The target was the F1 subunit delta of ATP synthase from Akkermansiaceae, possibly a single domain of it; in the enzyme, this subunit helps join the catalytic head to the membrane-bound part. The site posed a mixed chemical problem. Its helices presented leucine, isoleucine and valine side chains (L14, L17, I29, V33) that a binder would want to bury, but the same surface carried the positive charges of R13, R16 and K36, with the negative D40 close by. A neighboring loop, I19 to A21, offered mostly backbone and small side chains. A binder therefore had to cover greasy surface and answer positive charge at once.

The binder was a nanobody, numbered here sequentially along the chain rather than by an antibody scheme. No binding was measured: the structures, the contacts and every gain or loss described below came from computation.

Target sequence: MKISKEVQAQARRLMRLCIGADGLMDESIVRQVADKIAADKPRNYLALLTAFTELVRLECAAHTATITSAVPLTEAEQAAIQAKLNARQAGLNYEWQVDSSLIAGLTVKVGDNVTDASVRTRIEQLTKTL

Starting nanobody: QVQLVESGGGLVRTGGSLRLSCAASGSTSSIDAMKWYRQAPGLQREWIATITNDDDVYYASSVEGRFTGSRENEETVYLYLNNLEPEDTAVYYCEVFDEATDEDYWGQGTQVTVSS

In silico complex, binder last:
């Protein structure tokens, strides 16, 4: 579906309504905005819902930290990682994944940003300092 | 610059009602919505309701069905607090985001106290 610049701007204004003063998206107002669009059916409302939903998805992804490790992490390890990441960015949701193909360490992804602390990455860093 | 003034707070008994108002002044043309927040002693500010320039109103689940927001005009909104309980005791604030300045503006707050 092609989304006009006008509909995209309208979707961004609606998304701003959903962001609280703490800079975090409020799920309750997101749901109410989406329900209102679907109930009222303004001109081009399907395109508007599509654009708004994509903005919501992007905002959720920007606040979701996905941690991939070679083996399952203990609750204490999860808490330590959460404490470090929460100090850098408030309002994170956490997803925990296991990928046994990792040799050691972990990969952290927040939105499109990926931090790779695996053994492979550390070897590459040491090689560059030589 | 935007200035916000809340009013209408006070002391009421459990089950009582109040009407809060928020009046905006200054450079208000870049404001799309006026929001209500509250802060109870020892707690973080809690979003309560949002009243848009199109008179759509959105509510937090904690107050849905008891509180009603409305707009009188482009610069003034109300929040009707019904069936008040002691847990509703808080300072109530209005807030706007000004798109032209990329800044949040807050009112001074109005105290609501609900006695048993």
């Amino acid at each position: 579906m092609k989304i006009s610049k006008e509909v995209q701007a309208q979707a961004r204004r609606l998304m701003r309504l959903c962001i609280g003063a703490d800079g975090l998206m409020d799920e309750s107002i997101v749901r109410q905005v989406a329900d209102k669009i679907a109930a009222d059916k303004p001109r081009n409302y399907l395109a508007l819902l599509t654009a708004f939903t994509e903005l919501v998805r992007l905002e959720c992804a920007a606040h979701t930290a996905t941690i991939t490790s070679a083996v399952p992490l203990t609750e204490a390890e999860q808490a330590a990682i959460q404490a470090k990441l929460n100090a850098r960015q408030a309002g994170l949701n956490y997803e925990w994944q296991v990928d046994s193909s990792l040799i050691a360490g972990l990969t952290v992804k927040v939105g499109d940003n990926v931090t790779d602390a695996s053994v492979r990455t550390r070897i590459e860093q040491l090689t560059k300092t030589l | 610059q935007v200035q916000l003034v809340e009013s209408g707070g006070g002391l009421v008994r459990t089950g009582g009602s109040l009407r809060l108002s928020c009046a905006a002044s200054g450079s208000t043309s870049s404001i799309d919505a006026m929001k209500w927040y509250r802060q109870a002693p020892g707690l973080q500010r809690e979003w309560i309701a949002t009243i848009t320039n199109d008179d759509d109103v959105y509510y937090a689940s904690s107050v849905e069905g008891r509180f009603t927001g409305s707009r009188e005009n482009e610069e003034t909104v109300y929040l009707y607090l019904n069936n008040l309980e002691p847990e509703d005791t808080a300072v109530y604030y209005c807030e706007v985001f000004d798109e032209a300045t990329d800044e949040d503006y807050w009112g001074q707050g109005t105290q609501v106290t609900v006695s048993s």

In the starting model, CDR3 residue E99 formed a salt bridge with target R16, and CDR2 residue D56 formed one with K36. CDR2 residue Y58 lay against Q32 and V33, while the side chain of K35, in CDR1, hydrogen-bonded to the backbone of I19. Framework residues Y37, W47 and W106 met the target around D26, I29 and A21.

## Mutant 1: D32Y

D32 sat in CDR1, near target R13 but with very little contact. The substitution replaced a short, negatively charged side chain with a large aromatic one.

The mutant ranked higher than the start in predicted binding and became the running best, so Y32 was carried forward. In the model, Y32 rested against R13 and L17. K35 also reached L17, Y37 touched A21, and E99 gained a salt bridge with R13. A likely reason is that the broad ring covered surface the small acid had left open.

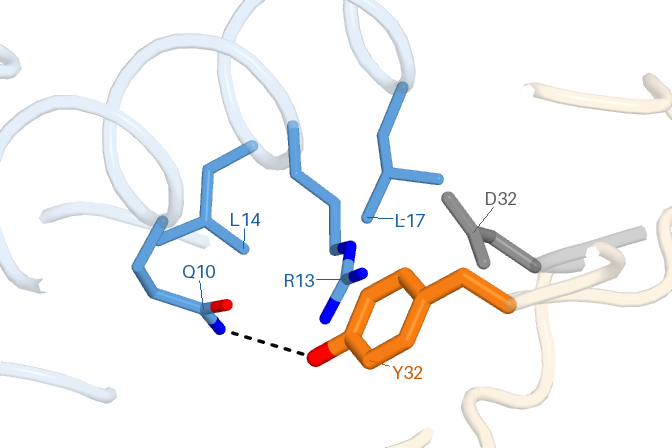
D32Y beside target residues Q10, R13, L14 and L17, with the old side chain in gray, the new one in orange and the target's residues in blue. Throughout, dashed lines are the polar contacts of just the one model drawn; the description keeps to bonds found in a majority of the models.

## Mutant 2: Y59S

Y59, in CDR2, contacted the target through its backbone, which hydrogen-bonded to Q32. The substitution exchanged its aromatic side chain for a small polar one.

Predicted binding was essentially unchanged, and the running best kept Y59. S59 made the same backbone hydrogen bond to Q32, and the neighboring Y58 picked up contact with K36. The result fits a position whose backbone mattered more to the target than its side chain did.

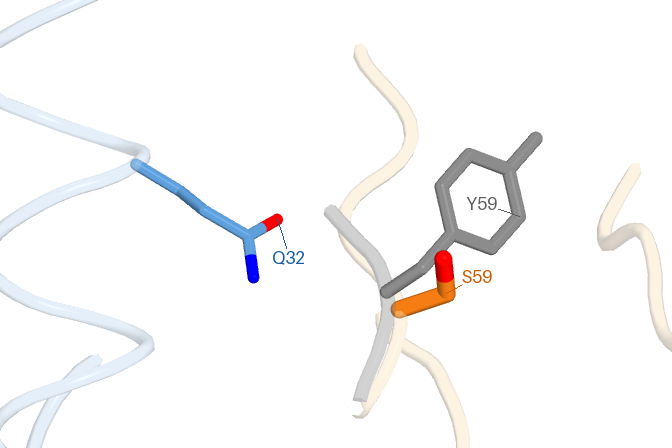
Y59S beside target residue Q32.

## Mutant 3: Y32N/F97Y

Two substitutions were made together. Y32N replaced the CDR1 ring that lay on R13 and L17 with a small polar amide. F97Y added a hydroxyl to a CDR3 ring that rested on R16.

The pair was expected to hurt binding, and the running best stayed as it was. N32 had no lasting contact with the target, whereas Y97 still covered R16. K35 lost its contact with L17 and E99 its salt bridge with R13, although T52 gained contact with L17. The lost coverage at position 32 is a plausible cause, but the pair could not separate the two effects.

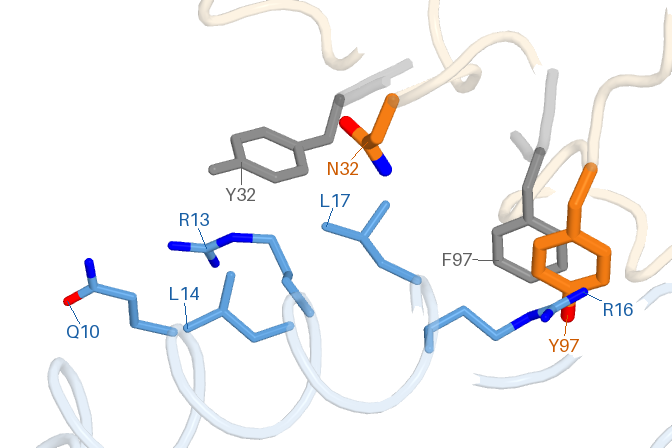
Y32N and F97Y beside target residues Q10, R13, L14, R16 and L17.

## Mutant 4: Y32D/Y58F

Y32D put aspartate back in CDR1 in place of the ring over R13 and L17. Y58F removed only the hydroxyl from the CDR2 ring lying against Q32 and V33.

This mutant scored far below the running best in predicted binding, and neither change was kept. D32 made only slight contact with R13, and the E99 salt bridge with R13 was gone. F58, by contrast, kept its contacts with Q32 and V33 and added K36. The contacts therefore pointed toward position 32 as the weak spot, without proving it.

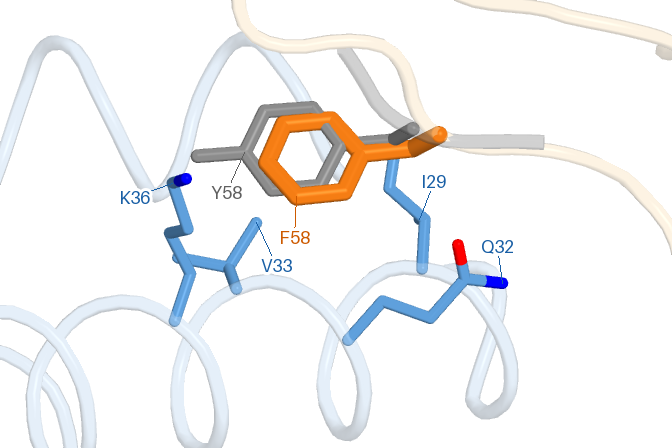
Y58F beside target residues I29, Q32, V33 and K36.

## Mutant 5: Y32E/F97W

Here Y32, still resting on R13 and L17, became glutamate, a longer acid than aspartate. F97, on R16, became the larger aromatic tryptophan.

The mutant was predicted to destabilize the complex severely, and the running best was retained. E32 lay against R13 but lost L17, and W97 stayed on R16. E99 no longer formed its salt bridge with R13, and K35 came close to R16, placing two positive charges near each other. Opposite charge beside R13 evidently did not make up for whatever the pair had cost, though the share of each substitution remained open.

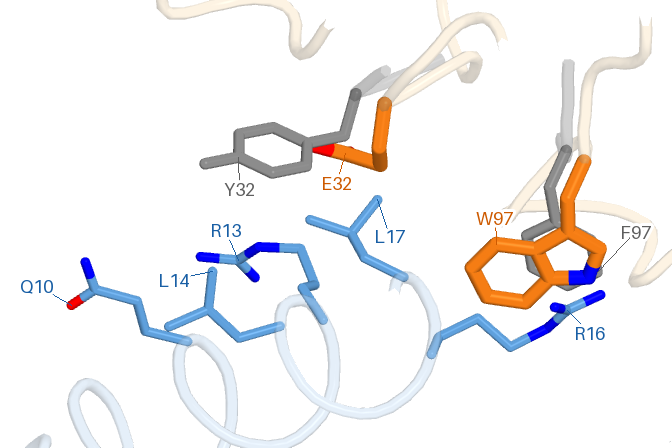
Y32E and F97W beside target residues Q10, R13, L14, R16 and L17.

## Mutant 6: Y58L/F97A

Both substitutions removed a ring. Y58L put a branched aliphatic side chain where the CDR2 tyrosine had touched Q32 and V33, and F97A cut the CDR3 phenylalanine on R16 back to a methyl group.

Predicted binding fell by a large margin, so both rings stayed in the running best. The model could not place this mutant reliably on the target, which left no new contacts to interpret. Losing two aromatic surfaces together may explain the drop, but the blame could not be divided between them.

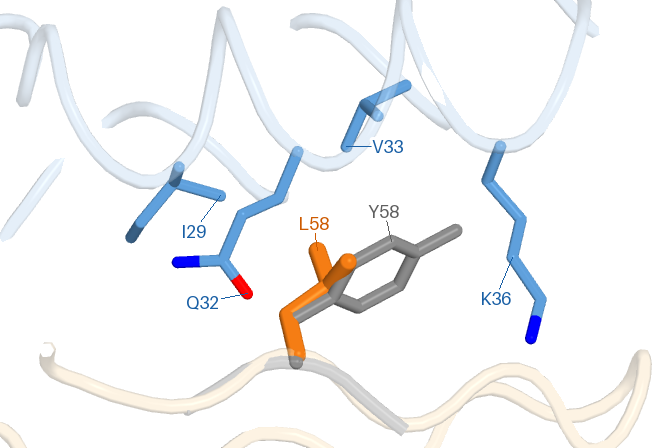
Y58L, laid onto the earlier design's pose, beside target residues I29, Q32, V33 and K36.

## Mutant 7: T50A/F97Y

T50, in CDR2, made only glancing contact with L17, and T50A made it smaller and nonpolar. F97Y again added a hydroxyl to the CDR3 ring on R16, this time with Y32 in place.

The mutant ranked higher in predicted binding and became the running best, carrying A50 and Y97 forward alongside Y32. A50 touched L17 as lightly as before, and Y97 stayed on R16. The larger shifts were elsewhere: Y32 moved off L17 and onto Q10 and L14, and Y58 reached L17. The smaller A50 may have let the neighboring rings settle differently, but the gain belonged to the pair.

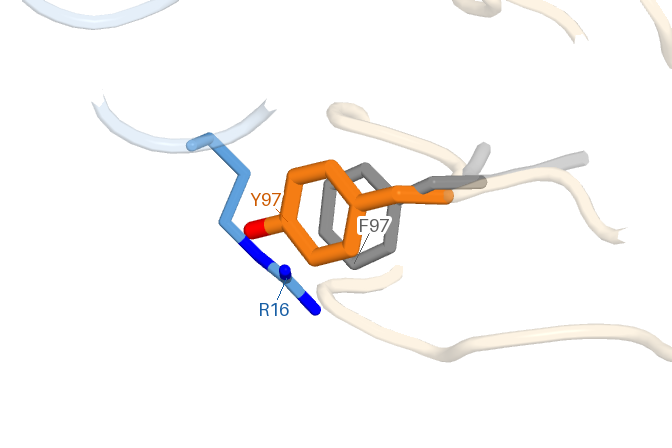
F97Y beside target residue R16.

## Mutant 8: Y97W

Y97 lay against R16 from CDR3. The substitution kept an aromatic side chain there but made it larger and removed the hydroxyl.

The change was expected to make no real difference, and Y97 stayed in the running best. W97 covered R16 much as tyrosine had, while A50 gained contact with L17. An aromatic surface over the arginine seemed to be enough, whichever of the two rings supplied it.

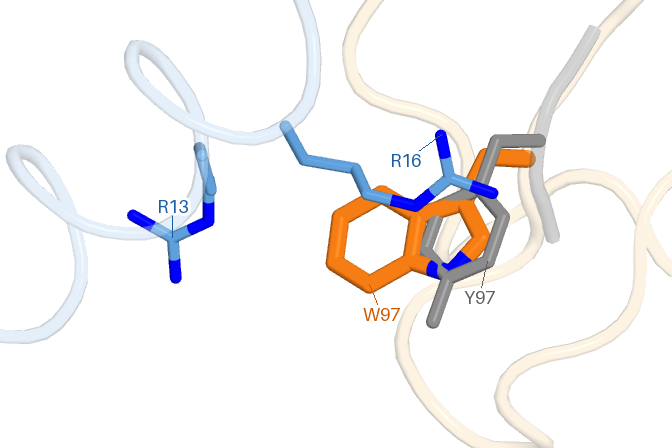
Y97W beside target residues R13 and R16.

## Mutant 9: Y32R/A33I

In the running best, Y32 hydrogen-bonded to Q10 and lay against Q10, R13 and L14. Y32R replaced it with a long, positively charged side chain. Next to it in CDR1, A33 only grazed L17, and A33I gave it more greasy bulk.

The mutant scored below the running best in predicted binding and was not kept. I33 did gain contact with R13 and L17, but R32 sat close to R13, like charge against like. Y37 lost A21, Y58 lost Q32, and D56 lost its salt bridge with K36. Repulsion between the two arginines is a reasonable explanation, although the effect of A33I was not isolated.

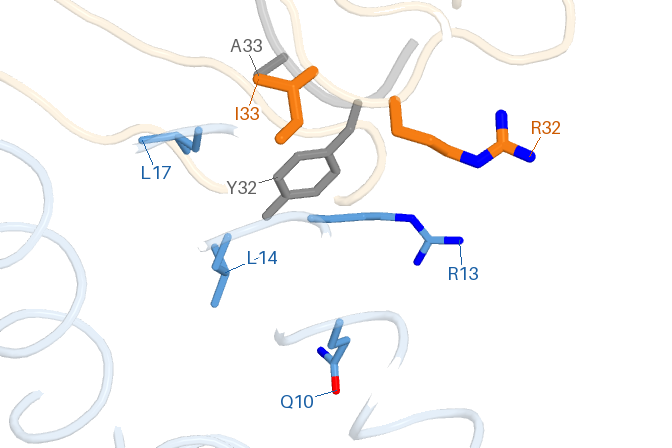
Y32R and A33I beside target residues Q10, R13, L14 and L17.

## Mutant 10: Y32S

This substitution tested position 32 alone. The tyrosine that touched Q10, R13 and L14 became serine, which kept a hydroxyl but lost the ring.

The mutant was expected to hurt binding, and Y32 remained. S32 made only slight contact with R13. Y37 also lost A21, and the salt bridges from D56 to K36 and from E99 to R13 disappeared. With no second change to share the blame, the result suggested that the hydroxyl could not stand in for the ring's surface.

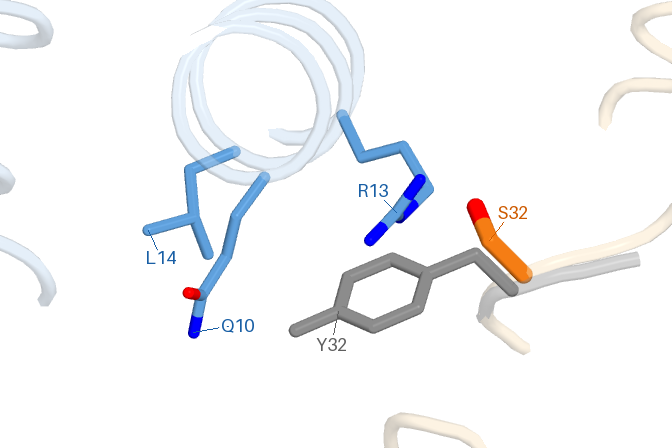
Y32S beside target residues Q10, R13 and L14.

## Mutant 11: Y32Q/Y58W

Y32Q swapped the CDR1 ring over Q10, R13 and L14 for a flexible polar side chain. Y58W enlarged the CDR2 ring, which by then lay against L17, Q32, V33 and K36.

Predicted binding dropped sharply, and the running best did not change. No reliable placement on the target was found, so the contacts could not show which substitution did the damage. Loss of the ring at 32 agreed with the earlier mutants, but tryptophan may also have been too bulky at 58.

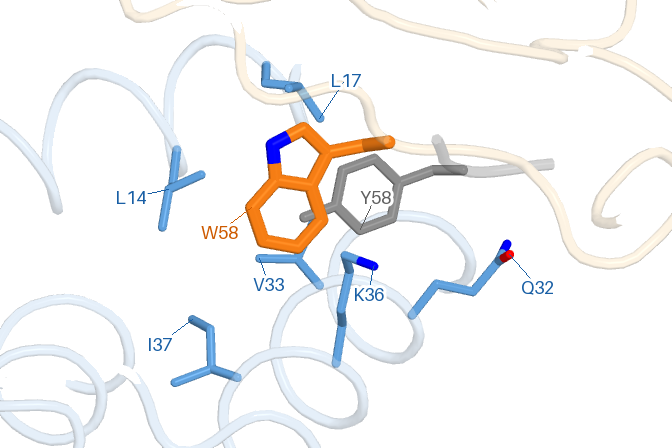
Y58W beside target residues L14, L17, Q32, V33, K36 and I37.

## Mutant 12: Y32D/Y97F

Y32D once more exchanged the ring on Q10, R13 and L14 for a short acid. Y97F removed the hydroxyl from the CDR3 ring on R16.

The pair ranked lower than the running best in predicted binding, and both tyrosines were kept. F97 held its place on R16, while D32 touched R13 but no longer Q10 or L14. Y37 lost A21, Y58 lost Q32, and the D56 salt bridge with K36 was gone. W47 and A50 gained contacts with Q32 and L17 respectively. The smaller reach of aspartate is the likelier cause, since the other ring stayed where it was.

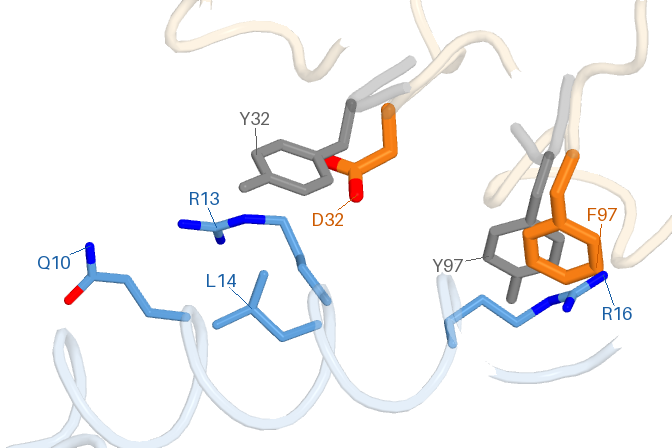
Y32D and Y97F beside target residues Q10, R13, L14 and R16.

## Mutant 13: Y58F/T101S

Y58 lay against L17, Q32, V33 and K36, and Y58F removed only its hydroxyl. T101, in CDR3, had no lasting contact with the target, and T101S trimmed a methyl group from it.

Predicted binding held level, so the running best stood. F58 touched the same four target residues, and S101 remained out of contact. The ring at 58 thus appeared to matter more than its hydroxyl.

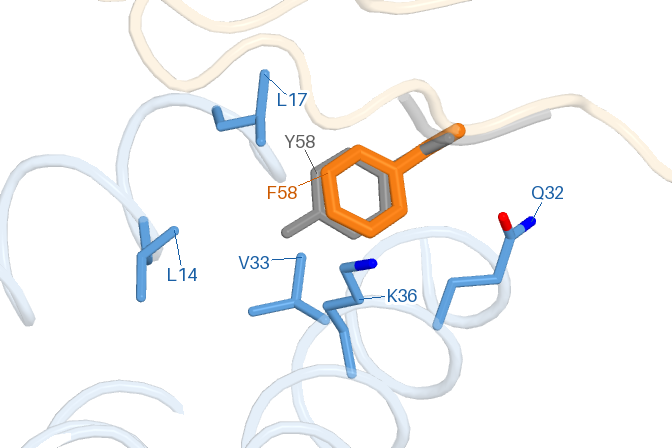
Y58F beside target residues L14, L17, Q32, V33 and K36.

## Mutant 14: D55G/Y97F

D55, in CDR2, did not touch the target, and D55G removed its side chain and charge. Y97F took the hydroxyl off the ring that lay on R16.

The pair scored neither clearly above nor clearly below the running best in predicted binding, and was not adopted. F97 still covered R16, and G55 stayed out of contact. Y32 lost its contact with Q10 without a visible penalty. The result fits a ring at 97 that worked without its hydroxyl.

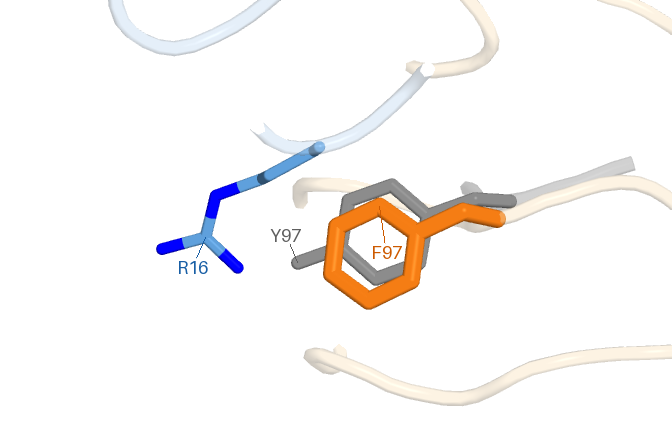
Y97F beside target residue R16.

## Mutant 15: Y97H

Y97, still resting on R16, was replaced by histidine, a smaller and more polar aromatic side chain.

No meaningful change in binding was predicted, and Y97 stayed. H97 lay against R16 and also hydrogen-bonded to it, while Y32 again lost Q10. The added hydrogen bond may have offset the smaller ring, but the contacts did not settle the point.

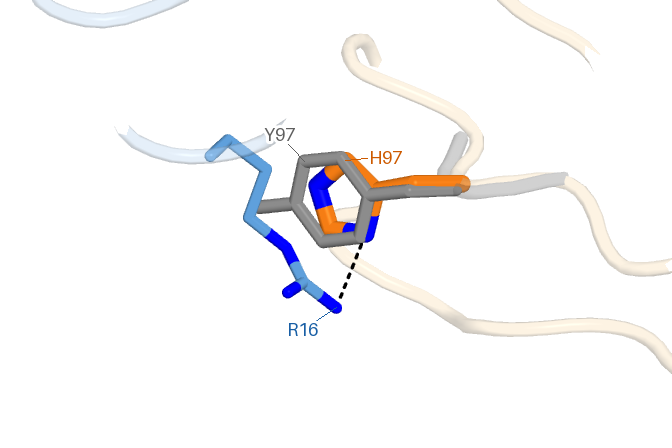
Y97H beside target residue R16.

## Mutant 16: K35I/V57T

In the running best, the side chain of K35 hydrogen-bonded to the backbone of L17 and I19 and also lay against L17. K35I gave up the charge and those hydrogen bonds for a greasy side chain. V57, in CDR2, had no lasting contact with the target, and V57T made it more polar.

The mutant was predicted to stabilize the complex and became the running best, carrying I35 and T57 forward. I35 kept its contact with L17, and T57 came lightly against Q32 and K36. Around them, R45 reached A21, and W47 touched G20 and hydrogen-bonded to the backbone of L17. The D56 salt bridge with K36 and the W106 contact with A21 were lost. Isoleucine is a natural partner for leucine and lacks lysine's positive charge, which may have helped here, but the gain belonged to the pair.

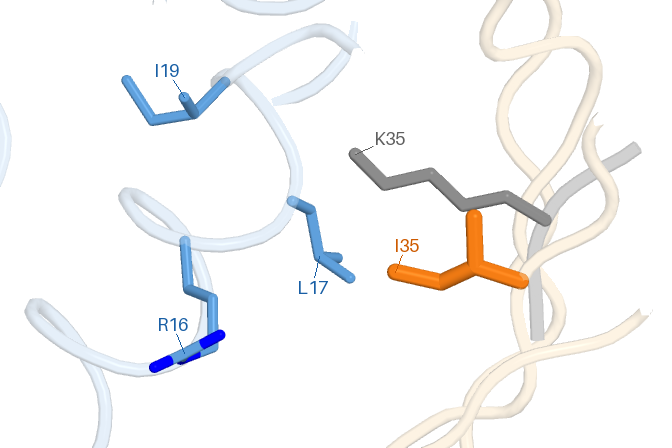
K35I beside target residues R16, L17 and I19.

## Mutant 17: D56S/E99L

Both substitutions removed an acid. D56, in CDR2, lay against K36 but also sat near D40, a like charge. E99, in CDR3, touched R13 and formed a salt bridge with it. D56S left a small polar side chain, and E99L a greasy one.

The mutant was expected to hurt binding badly, and both acids stayed. No trustworthy arrangement on the target emerged. Leucine could not replace the salt bridge to R13, which offers a likely reason, but the cost of D56S was not separated from it.

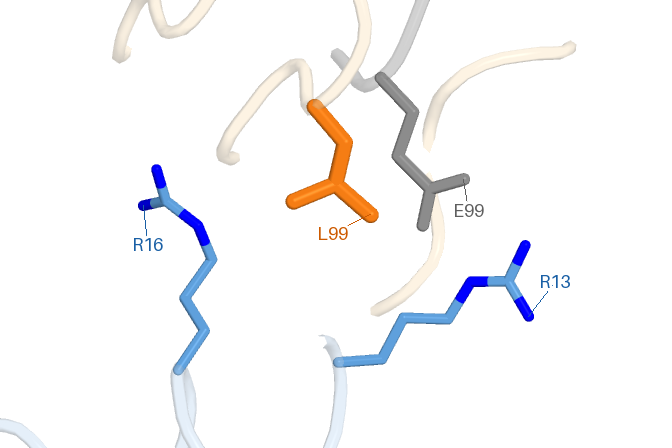
E99L, laid onto the earlier design's pose, beside target residues R13 and R16.

## Mutant 18: Y32D

This time aspartate replaced Y32 alone, in the design that also carried I35, A50, T57 and Y97. The tyrosine had hydrogen-bonded to Q10 and lain against Q10, R13 and L14.

The mutant ranked far lower in predicted binding, and Y32 was kept. The model gave no dependable placement, so no replacement contacts could be read. Even so, the isolated change supported the view that a short acid near R13 did not make up for the lost ring.

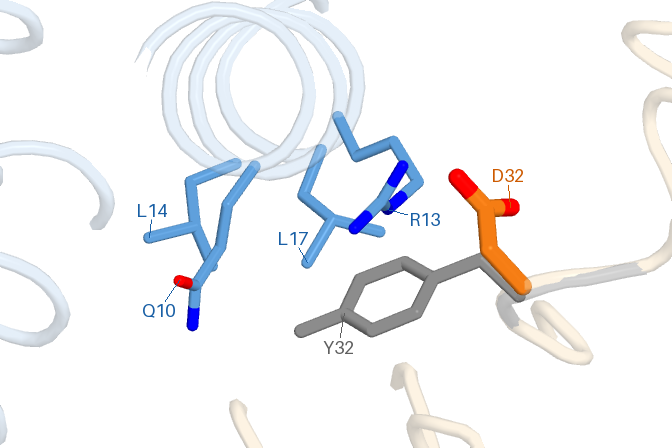
Y32D beside target residues Q10, R13, L14 and L17.

## Final design and what the site wanted

The overall best was the K35I/V57T mutant, which differed from the start by D32Y, K35I, T50A, V57T and F97Y. It was predicted to bind far better than the start, with moderate confidence in its modelled interface.

Final nanobody: QVQLVESGGGLVRTGGSLRLSCAASGSTSSIYAMIWYRQAPGLQREWIAAITNDDDTYYASSVEGRFTGSRENEETVYLYLNNLEPEDTAVYYCEVYDEATDEDYWGQGTQVTVSS

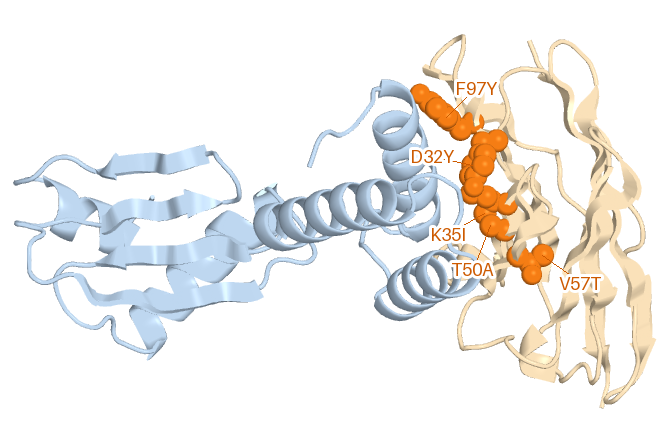
The whole final complex, with the target in pale blue, the binder in pale orange and the side chains that differ from the start as orange spheres.

The predictions favored a binder that laid aromatic rings over the mixed greasy and basic helices and kept acids facing the arginines. Position 32 gave the clearest lesson. Tyrosine there covered Q10, R13 and L14, and it outranked every replacement tried. Aspartate and serine lost ground even as single changes; asparagine, glutamate, arginine and glutamine did so only in pairs. Small, polar or charged side chains were best avoided there.

Position 97 wanted an aromatic ring over R16. Tyrosine, tryptophan and histidine scored alike, and phenylalanine seemed to as well when paired with D55G. Alanine was tried only beside Y58L, so its own cost is unknown. At 58, tyrosine or phenylalanine suited the surface formed by L17, Q32, V33 and K36. Leucine and tryptophan appeared only in failing pairs and remain doubtful.

E99 answered R13, and in the final model D104 formed a salt bridge with R16. Removing D56 and E99 together was costly, so the safer course was to keep both, although E99 had the clearer role and D56 also sat near D40. At 35, a greasy side chain against L17 looked favorable, with the caveat that V57T came with it. Y59 mainly offered its backbone to Q32, leaving its side chain freer to vary. Framework residues Y37, R45 and W47 completed the contact around the loop and I29, but were never varied themselves.